Interviewer: What surface does this antibody Fv cover on its target, a transcriptional regulator from Pseudoalteromonadaceae?

The target sequence is MKNNALKKAINIFGDQTSLSKAIGCSQQNISYWLKTGKVAADKVIPLERATGIPRYEFRPDIFPDDNDNNKRAA

The starting design is VH: QVQLVQSGAEVKKPGASVKVSCKASGYTFLDYNMNWVRQAPGQGLEWIGVILPFSGATWLDQKFKDRVTITVDKSTSTAYMELSSLRSEDTAVYYCARVQAERREKIYWGQGTLVTVSS VL: EIVLTQSPATLSLSPGERATLSCRASESLNNDKSEFLNWFQQKPGQPPKLLIHAASKLASGVPSRFSGSGSGTDFTLTISSLEPEDFAVYFCQQMLVKSVTFGGGTKVEIK

In silico complex, binder last:
């Protein structure tokens, strides 16, 4: 399922409206991304900051998997 | 080294306000959520609320909603919790705690701030 | 709104004994929500220390004598053989970003 990271983010916040507040978008944006399977590129970093879910789980086409623990260990 | 250093103990009279600070160091302040929790003497832990430093978004437990303000100062990596209209039952140790859902093994607590409310 | 009820309130045991602590949720914590069930240890004058996250995953640096299990409404913290430093209060917690609940705690004290 291409929406696994976004669904996890929604569960962390409890609902789409709360997640949209956290990352500065509309609930309708989140519904659209669930439908298309593609989170907007400019919201990937906000999603990572809000949830701790790595950016490559949202958009691996933009952000490659980075398994260097030093960059994320802080 | 991750550190959360809180402001010192406070003694307040009923009806006053208190503002507790929590200065963060050793990590990227914007990447983690900051929670506030309190513990009255001999009692369990009670969640107050959370702030997301990068956006300023907050959520408060319903029992504190009308009396608590949680803020951050990004330039000093400091979180604040202000509790107004103090009562004797607000006497507690107040903690800040750094949390992130997908980095949950990286939870760090401040040392605690004792707030005593006495007439 | 979820209420976490811990039992027993006090557990009196000797070093070397097994401790079993219970946490019951007022609503089922299904698979998605059980990942937010944590266990903490607290000693007098200290902030809480994370032991278990996601109901069963050991936190970094926590000895293997600690384990967590359970799902749905019933969760358990087990200490296989109590060490002197394990006599403390233990709290369960459900944590979502905007909704955090603590159990009332179980005090593990020396008999």
């Amino acid at each position: 399922m291409k929406n696994n990271a976004l669904k996890k983010a929604i569960n962390i916040f409890g609902d789409q409206t709360s997640l949209s507040k956290a990352i500065g978008c509309s609930q309708q944006n989140i519904s659209y991304w669930l439908k298309t399977g593609k989170v907007a590129a400019d919201k990937v970093i906000p999603l990572e900051r809000a949830t701790g879910i790595p950016r490559y789980e949202f958009r691996p086409d933009i952000f490659p998997d980075d398994n260097d623990n030093n960059k994320r260990a802080a | 080294q991750v550190q959360l250093v809180q402001s010192g103990a406070e003694v307040k009279k009923p009806g006053a306000s208190v503002k507790v600070s929590c200065k963060a160091s050793g990590y990227t302040f914007l990447d983690y959520n900051m929670n506030w929790v309190r513990q009255a003497p001999g009692q369990g832990l009670e969640w107050i609320g959370v702030i997301l430093p990068f956006s300023g978004a907050t959520w408060l437990d319903q029992k504190f909603k009308d009396r608590v303000t949680i803020t951050v100062d990004k330039s000093t990596s400091t979180a604040y919790m202000e509790l107004s209209s103090l009562r004797s039952e607000d006497t507690a140790v107040y903690y800040c705690a750094r949390v992130q859902a997908e980095r949950r093994e990286k939870i760090y607590w401040g040392q605690g701030t004792l707030v005593t409310v006495s007439s | 709104e979820i209420v976490l009820t811990q039992s027993p309130a006090t557990l009196s045991l000797s070093p070397g004994e097994r401790a079993t602590l219970s946490c019951r949720a007022s609503e089922s914590l299904n698979n998605d929500k059980s990942e937010f069930l944590n266990w903490f240890q607290q000693k007098p004058g200290q902030p809480p220390k994370l032991l278990i996250h996601a109901a069963s995953k050991l936190a970094s640096g926590v000895p293997s004598r600690f384990s967590g299990s359970g799902s749905g409404t019933d969760f358990t913290l087990t200490i296989s053989s109590l060490e002197p430093e394990d006599f403390a209060v233990y709290f369960c917690q459900q944590m979502l970003v905007k909704s955090v609940t603590f159990g009332g705690g179980t005090k593990v004290e020396i008999k």

Designer: It covers helical stretches around K8 to F13, S18 to A22 and P46 to T51, plus adjoining loops, a mix of hydrophobic and charged residues. Target residues have no prefix, while H: and L: mark the antibody's heavy and light chains, each numbered sequentially. All structures and binding effects here are computed estimates that still need experimental testing.

Interviewer: Can you tell me whether L:V97→Y improves affinity?

Designer: No, predicted affinity drops sharply. In CDR-L3, the valine rests against I12 and F13 and forms a backbone-to-backbone hydrogen bond with I12. The mutant cannot be placed reliably on the target, perhaps because tyrosine is too bulky for so close an approach.

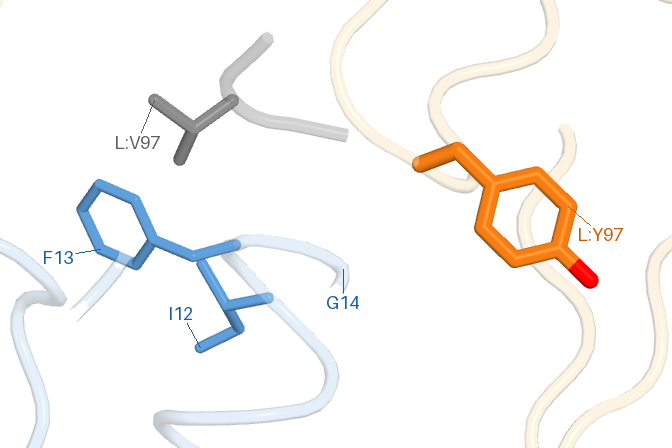
L:V97→Y is overlaid on the earlier pose near I12, F13 and G14, with the old side chain gray, the new one orange and target residues blue. Dashes in these pictures mark polar contacts in a single prediction; some don't hold up in repeat predictions, and the text doesn't count them.

Interviewer: Is H:F54→L worth pursuing?

Designer: No, it is predicted to bind far worse. This CDR-H2 ring covers P46, R49 and A50, whereas leucine only grazes R49. The binder shifts and loses contact with K21, so being hydrophobic seems insufficient without the ring's broad face.

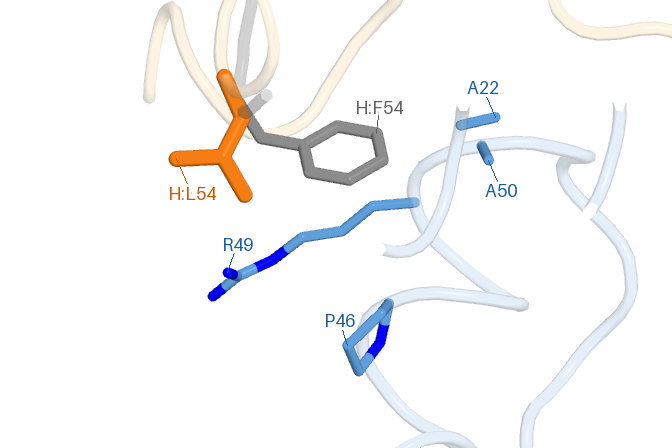
H:F54→L is shown with A22, P46, R49 and A50.

Interviewer: Is H:E102→Y an improvement over the starting design?

Designer: Yes, a predicted improvement, and it becomes the working design. The CDR-H3 glutamate forms a salt bridge with K8 and touches G52 and I53. Tyrosine trades the salt bridge for a hydrogen bond, keeps that packing and also reaches I12 and P54. Covering more nonpolar surface probably outweighs the lost charge pair.

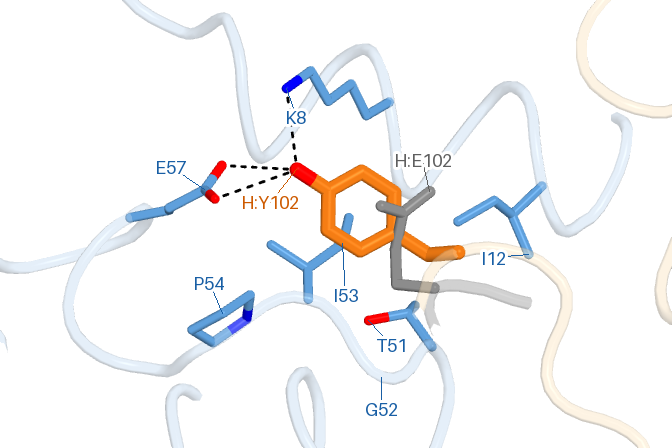
H:E102→Y is shown with K8, I12, T51, G52, I53, P54 and E57.

Interviewer: Is L:L96→R favourable or unfavourable for binding?

Designer: Neither; it looks neutral in the prediction. The CDR-L3 leucine only brushes N11, I12 and G14. Arginine lies against I12 and hydrogen bonds to N11's side chain and backbone, but such bonds may merely replace those made with water. Leucine stays.

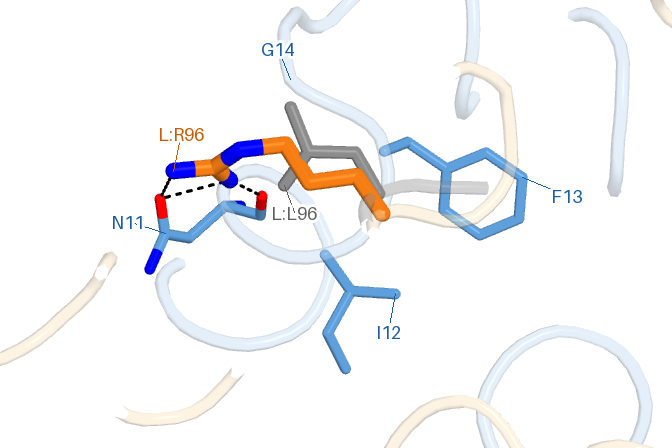
L:L96→R is shown with N11, I12, F13 and G14.

Interviewer: Is H:A101→V harmful or helpful to the complex?

Designer: Helpful, by prediction, so it joins the working design. At this stage the CDR-H3 alanine makes no lasting contact, while valine reaches I12, plausibly filling a hydrophobic gap. Next door, H:Q100 gains hydrogen bonds to the R49 and G52 backbone, although H:Y102 loses its bond to K8.

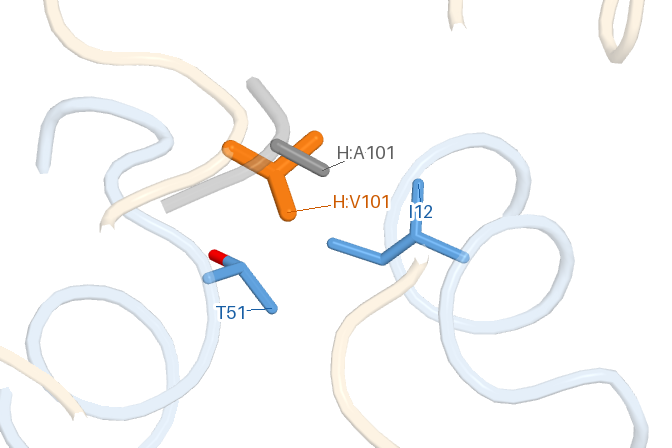
H:A101→V is shown with I12 and T51.

Interviewer: Does H:L30→Q improve affinity?

Designer: No, predicted affinity is steady, and leucine stays. In CDR-H1, leucine leans on R49, which glutamine scarcely reaches. That contact apparently contributes little.

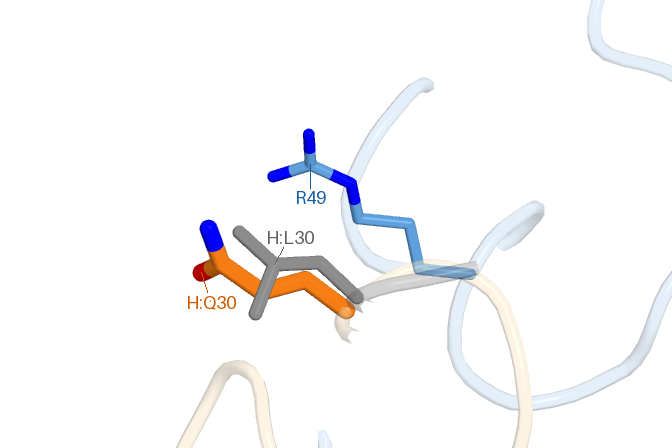
H:L30→Q is shown with R49.

Interviewer: Is H:W59→V worth pursuing?

Designer: No, it is expected to bind worse. The tryptophan, in CDR-H2, spreads across F13, S18, K21 and A22. Valine holds none of them, and L:K98 also loses S18. H:Y102 gains contacts elsewhere, but they apparently cannot make up for the large ring.

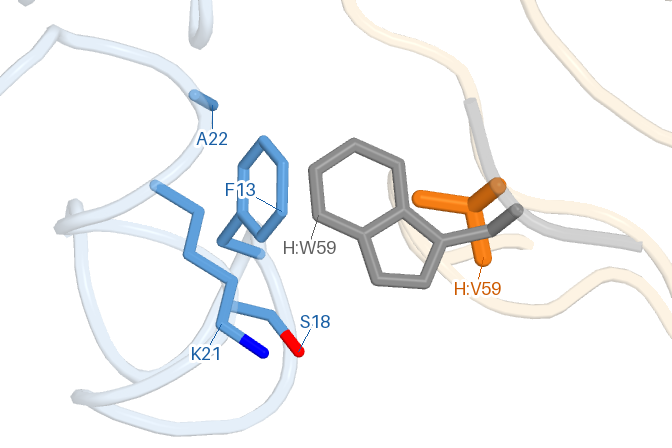
H:W59→V is shown with F13, S18, K21 and A22.

Interviewer: Is H:L30→I/H:N33→F an improvement over the working design?

Designer: No, the prediction is a large step backward. Both sit in CDR-H1. Isoleucine loses the contact with R49, and phenylalanine replaces asparagine's hydrogen bond to the A50 backbone with packing against F13 and A50. H:Q100 also loses its bond to G52. The ring may crowd a polar spot, but the pair prevents blaming either substitution alone.

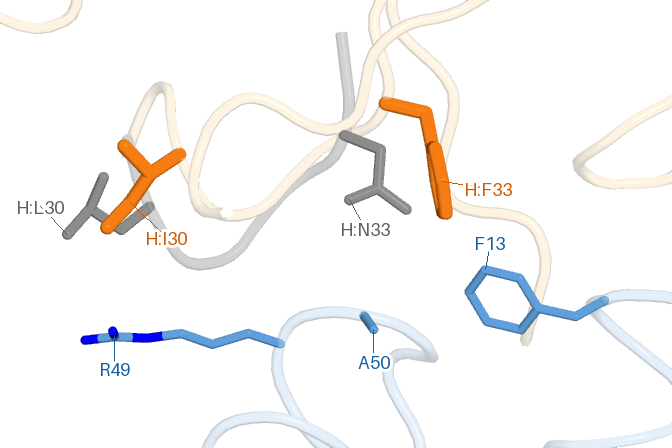
H:L30→I/H:N33→F is shown with F13, R49 and A50.

Interviewer: Would you call H:L30→Y favourable or unfavourable?

Designer: Neither; it is modelled as neutral. Tyrosine rests on R49 as leucine does, suggesting room for a ring but no reward for it. The working design is unchanged.

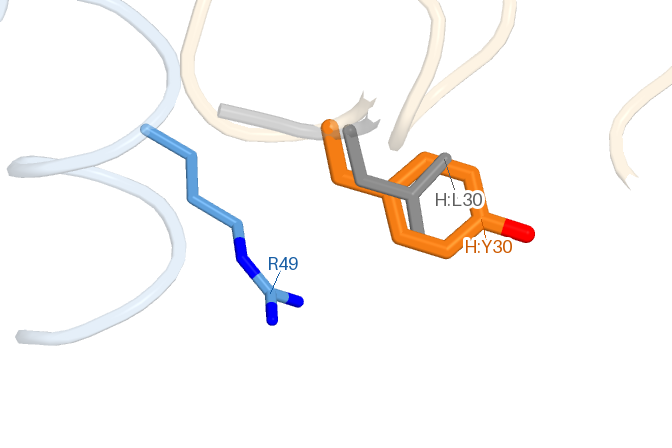
H:L30→Y is shown with R49.

Interviewer: With H:V101 now in place, is L:L96→R harmful or helpful?

Designer: Neither; the prediction is again roughly neutral. Leucine now touches I12. Arginine keeps that contact and adds a hydrogen bond to the N11 backbone without evident benefit, so it is not adopted.

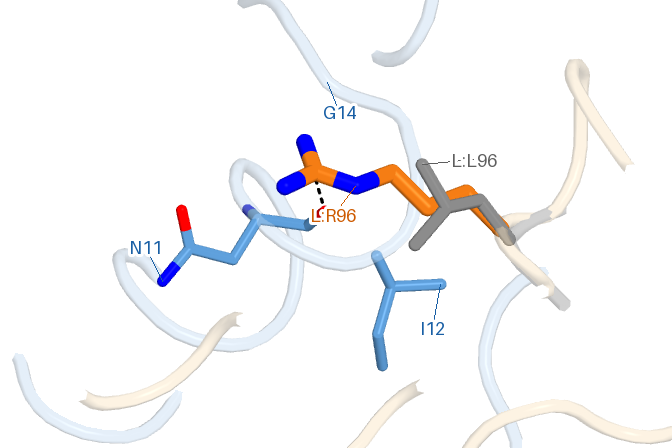
L:L96→R is shown with N11, I12 and G14.

Interviewer: Can you tell me whether H:L52→K/H:Y102→Q improves affinity?

Designer: No, computed affinity falls steeply. In the working design, H:L52 of CDR-H2 nestles against A22 and A50, and H:Y102 covers K8, I12, G52 and I53. The mutant has no dependable binding position. Burying a charge and removing a ring could each be costly, and their effects cannot be separated.

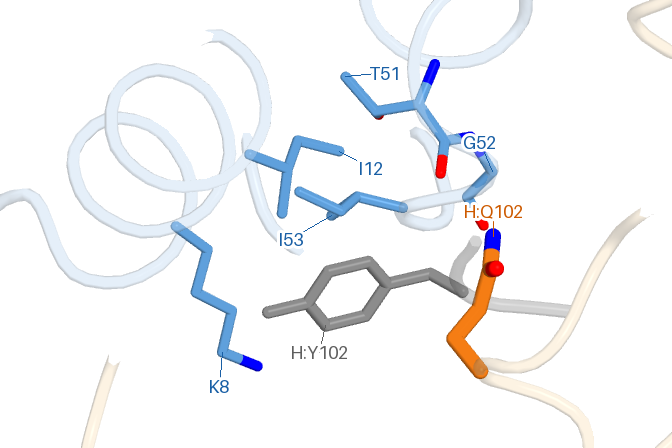
H:Y102→Q is overlaid on the earlier pose near K8, I12, T51, G52 and I53.

Interviewer: Is H:V101→N worth pursuing?

Designer: No, it is predicted to bind much worse. Asparagine loses valine's hold on I12, and H:Q100 loses its bond to the R49 backbone. The amide is similar in size to valine, so its polarity is the likely problem beside an isoleucine.

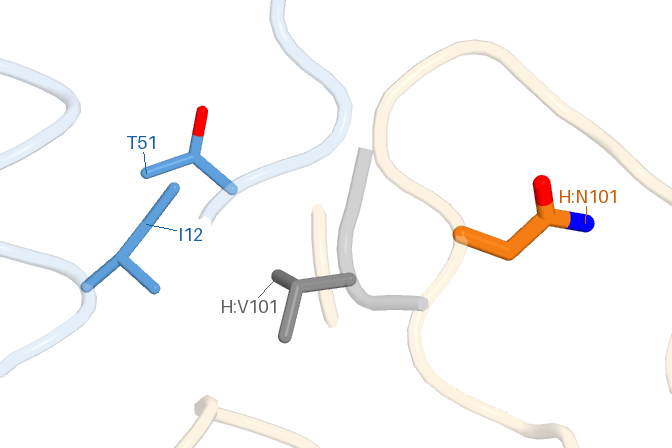
H:V101→N is shown with I12 and T51.

Interviewer: Is the reversion H:Y102→E an improvement over the working design?

Designer: No, it is a predicted step backward. Glutamate restores the K8 salt bridge and touches the same residues as tyrosine, so the contacts alone don't explain the drop. A ring may simply suit the surface of I12 and I53 better than a charge does.

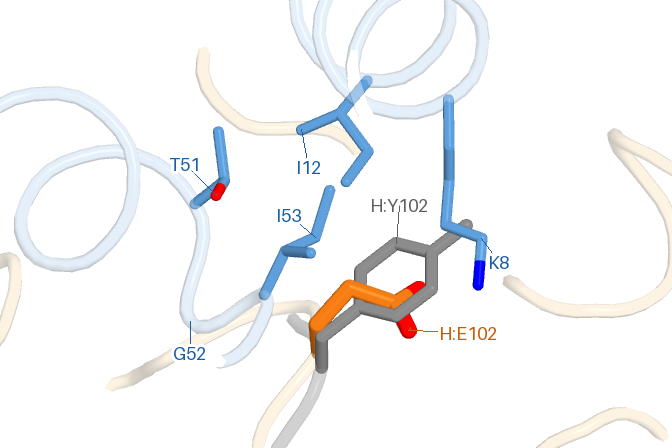
H:Y102→E is shown with K8, I12, T51, G52 and I53.

Interviewer: Is H:F54→K favourable or unfavourable?

Designer: Unfavourable, the prediction says. Lysine keeps R49 but gives up P46 and A50, while H:L52 and H:W59 lose some packing too. Like leucine, it lacks the ring's coverage, and its positive charge may sit poorly beside R49.

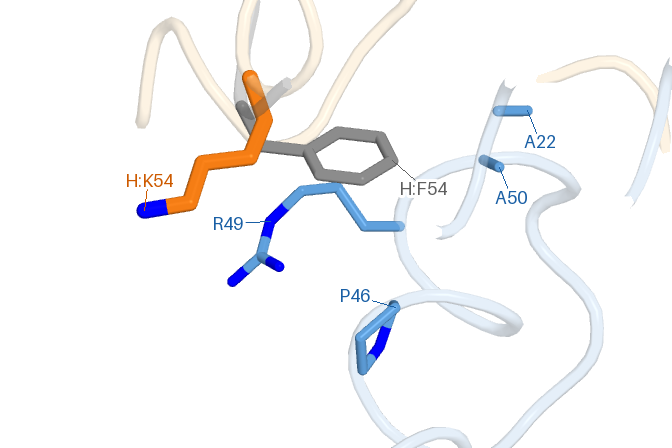
H:F54→K is shown with A22, P46, R49 and A50.

Interviewer: Is H:S55→N/L:V97→A harmful or helpful to the complex?

Designer: Helpful in the prediction, and both enter the working design. In CDR-H2, serine hardly reaches A22, whereas the longer asparagine hydrogen bonds to its backbone. Alanine preserves valine's backbone bond to I12 and its packing against I12 and F13. H:Y102 also gains bonds to K8 and E57 and touches P54. The new A22 bond or a less crowded light chain could be responsible, but neither substitution is tested alone.

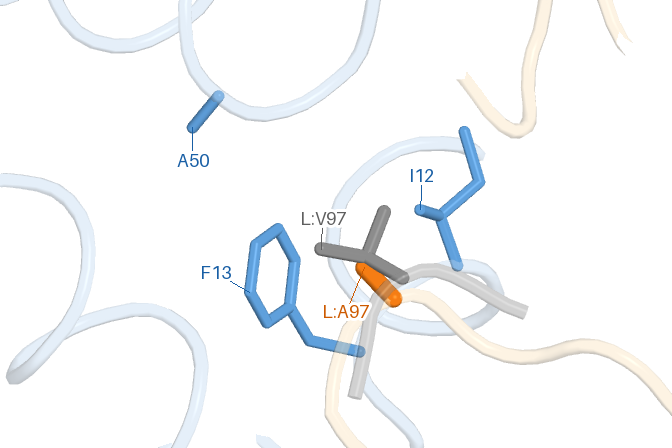
L:V97→A is shown with I12, F13 and A50.

Interviewer: Does H:Y102→F improve affinity?

Designer: No, predicted affinity holds steady, so tyrosine stays. Phenylalanine loses the hydrogen bonds to K8 and E57 but retains the backbone bond to T51 and the packing on I12, G52, I53 and P54. This suggests the ring matters more than its hydroxyl.

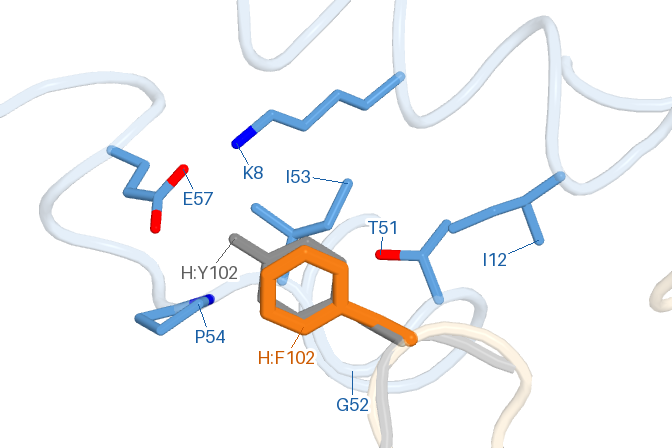
H:Y102→F is shown with K8, I12, T51, G52, I53, P54 and E57.

Interviewer: On this working design, is H:F54→L worth pursuing?

Designer: No, it is again expected to bind far worse. Without the ring over P46, R49 and A50, no trustworthy placement emerges. The gains elsewhere do not seem to make this phenylalanine dispensable.

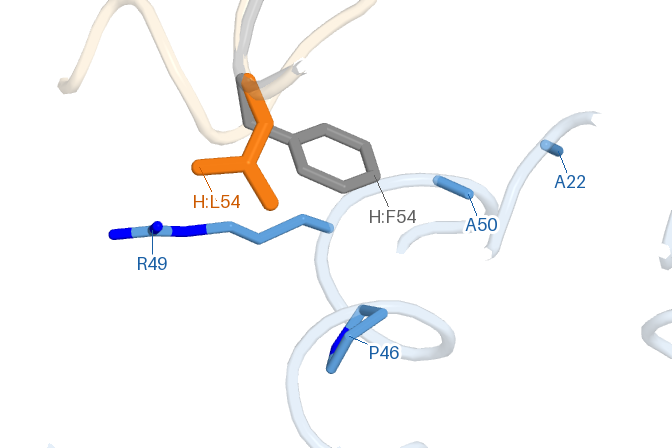
H:F54→L is overlaid on the earlier pose near A22, P46, R49 and A50.

Interviewer: Which design comes out best overall?

Designer: The one carrying H:S55→N/H:A101→V/H:E102→Y/L:V97→A. It is predicted to bind far better than the start, with a confidently modelled interface.

Its sequence is VH: QVQLVQSGAEVKKPGASVKVSCKASGYTFLDYNMNWVRQAPGQGLEWIGVILPFNGATWLDQKFKDRVTITVDKSTSTAYMELSSLRSEDTAVYYCARVQVYRREKIYWGQGTLVTVSS VL: EIVLTQSPATLSLSPGERATLSCRASESLNNDKSEFLNWFQQKPGQPPKLLIHAASKLASGVPSRFSGSGSGTDFTLTISSLEPEDFAVYFCQQMLAKSVTFGGGTKVEIK

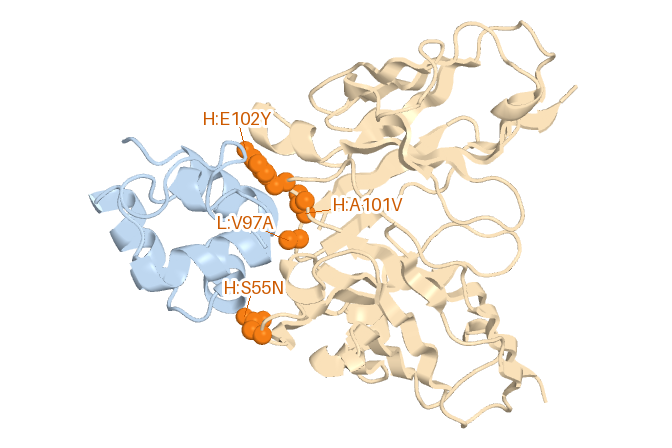
The final complex shows the target in pale blue, the binder in pale orange and side chains differing from the start as orange spheres.

Interviewer: So what does this target want from a binder?

Designer: The predictions favour aromatic rings at three sites: H:F54 over P46, R49 and A50, H:W59 across F13 and the S18 to A22 helix, and tyrosine or phenylalanine at H:102 over I12 and G52 to P54. Beside I12 they favour hydrophobic valine at H:101 and a small residue at L:97, whose backbone bonds to the target.

Around that core, the best model has H:L52 against F13, A22 and A50, with H:N33, H:N55 and H:Q100 hydrogen bonding to the target's backbone. H:D31 pairs with R49 and L:K98 with D15. These are reasonable to preserve, though their individual contributions are untested. H:30 and L:96 tolerate some change without predicted gain.

The predictions argue against replacing those rings with smaller or charged side chains, putting a polar residue at H:101 or adding bulk at L:97. On this surface, well-fitted nonpolar coverage appears to count for more than an extra hydrogen bond or salt bridge.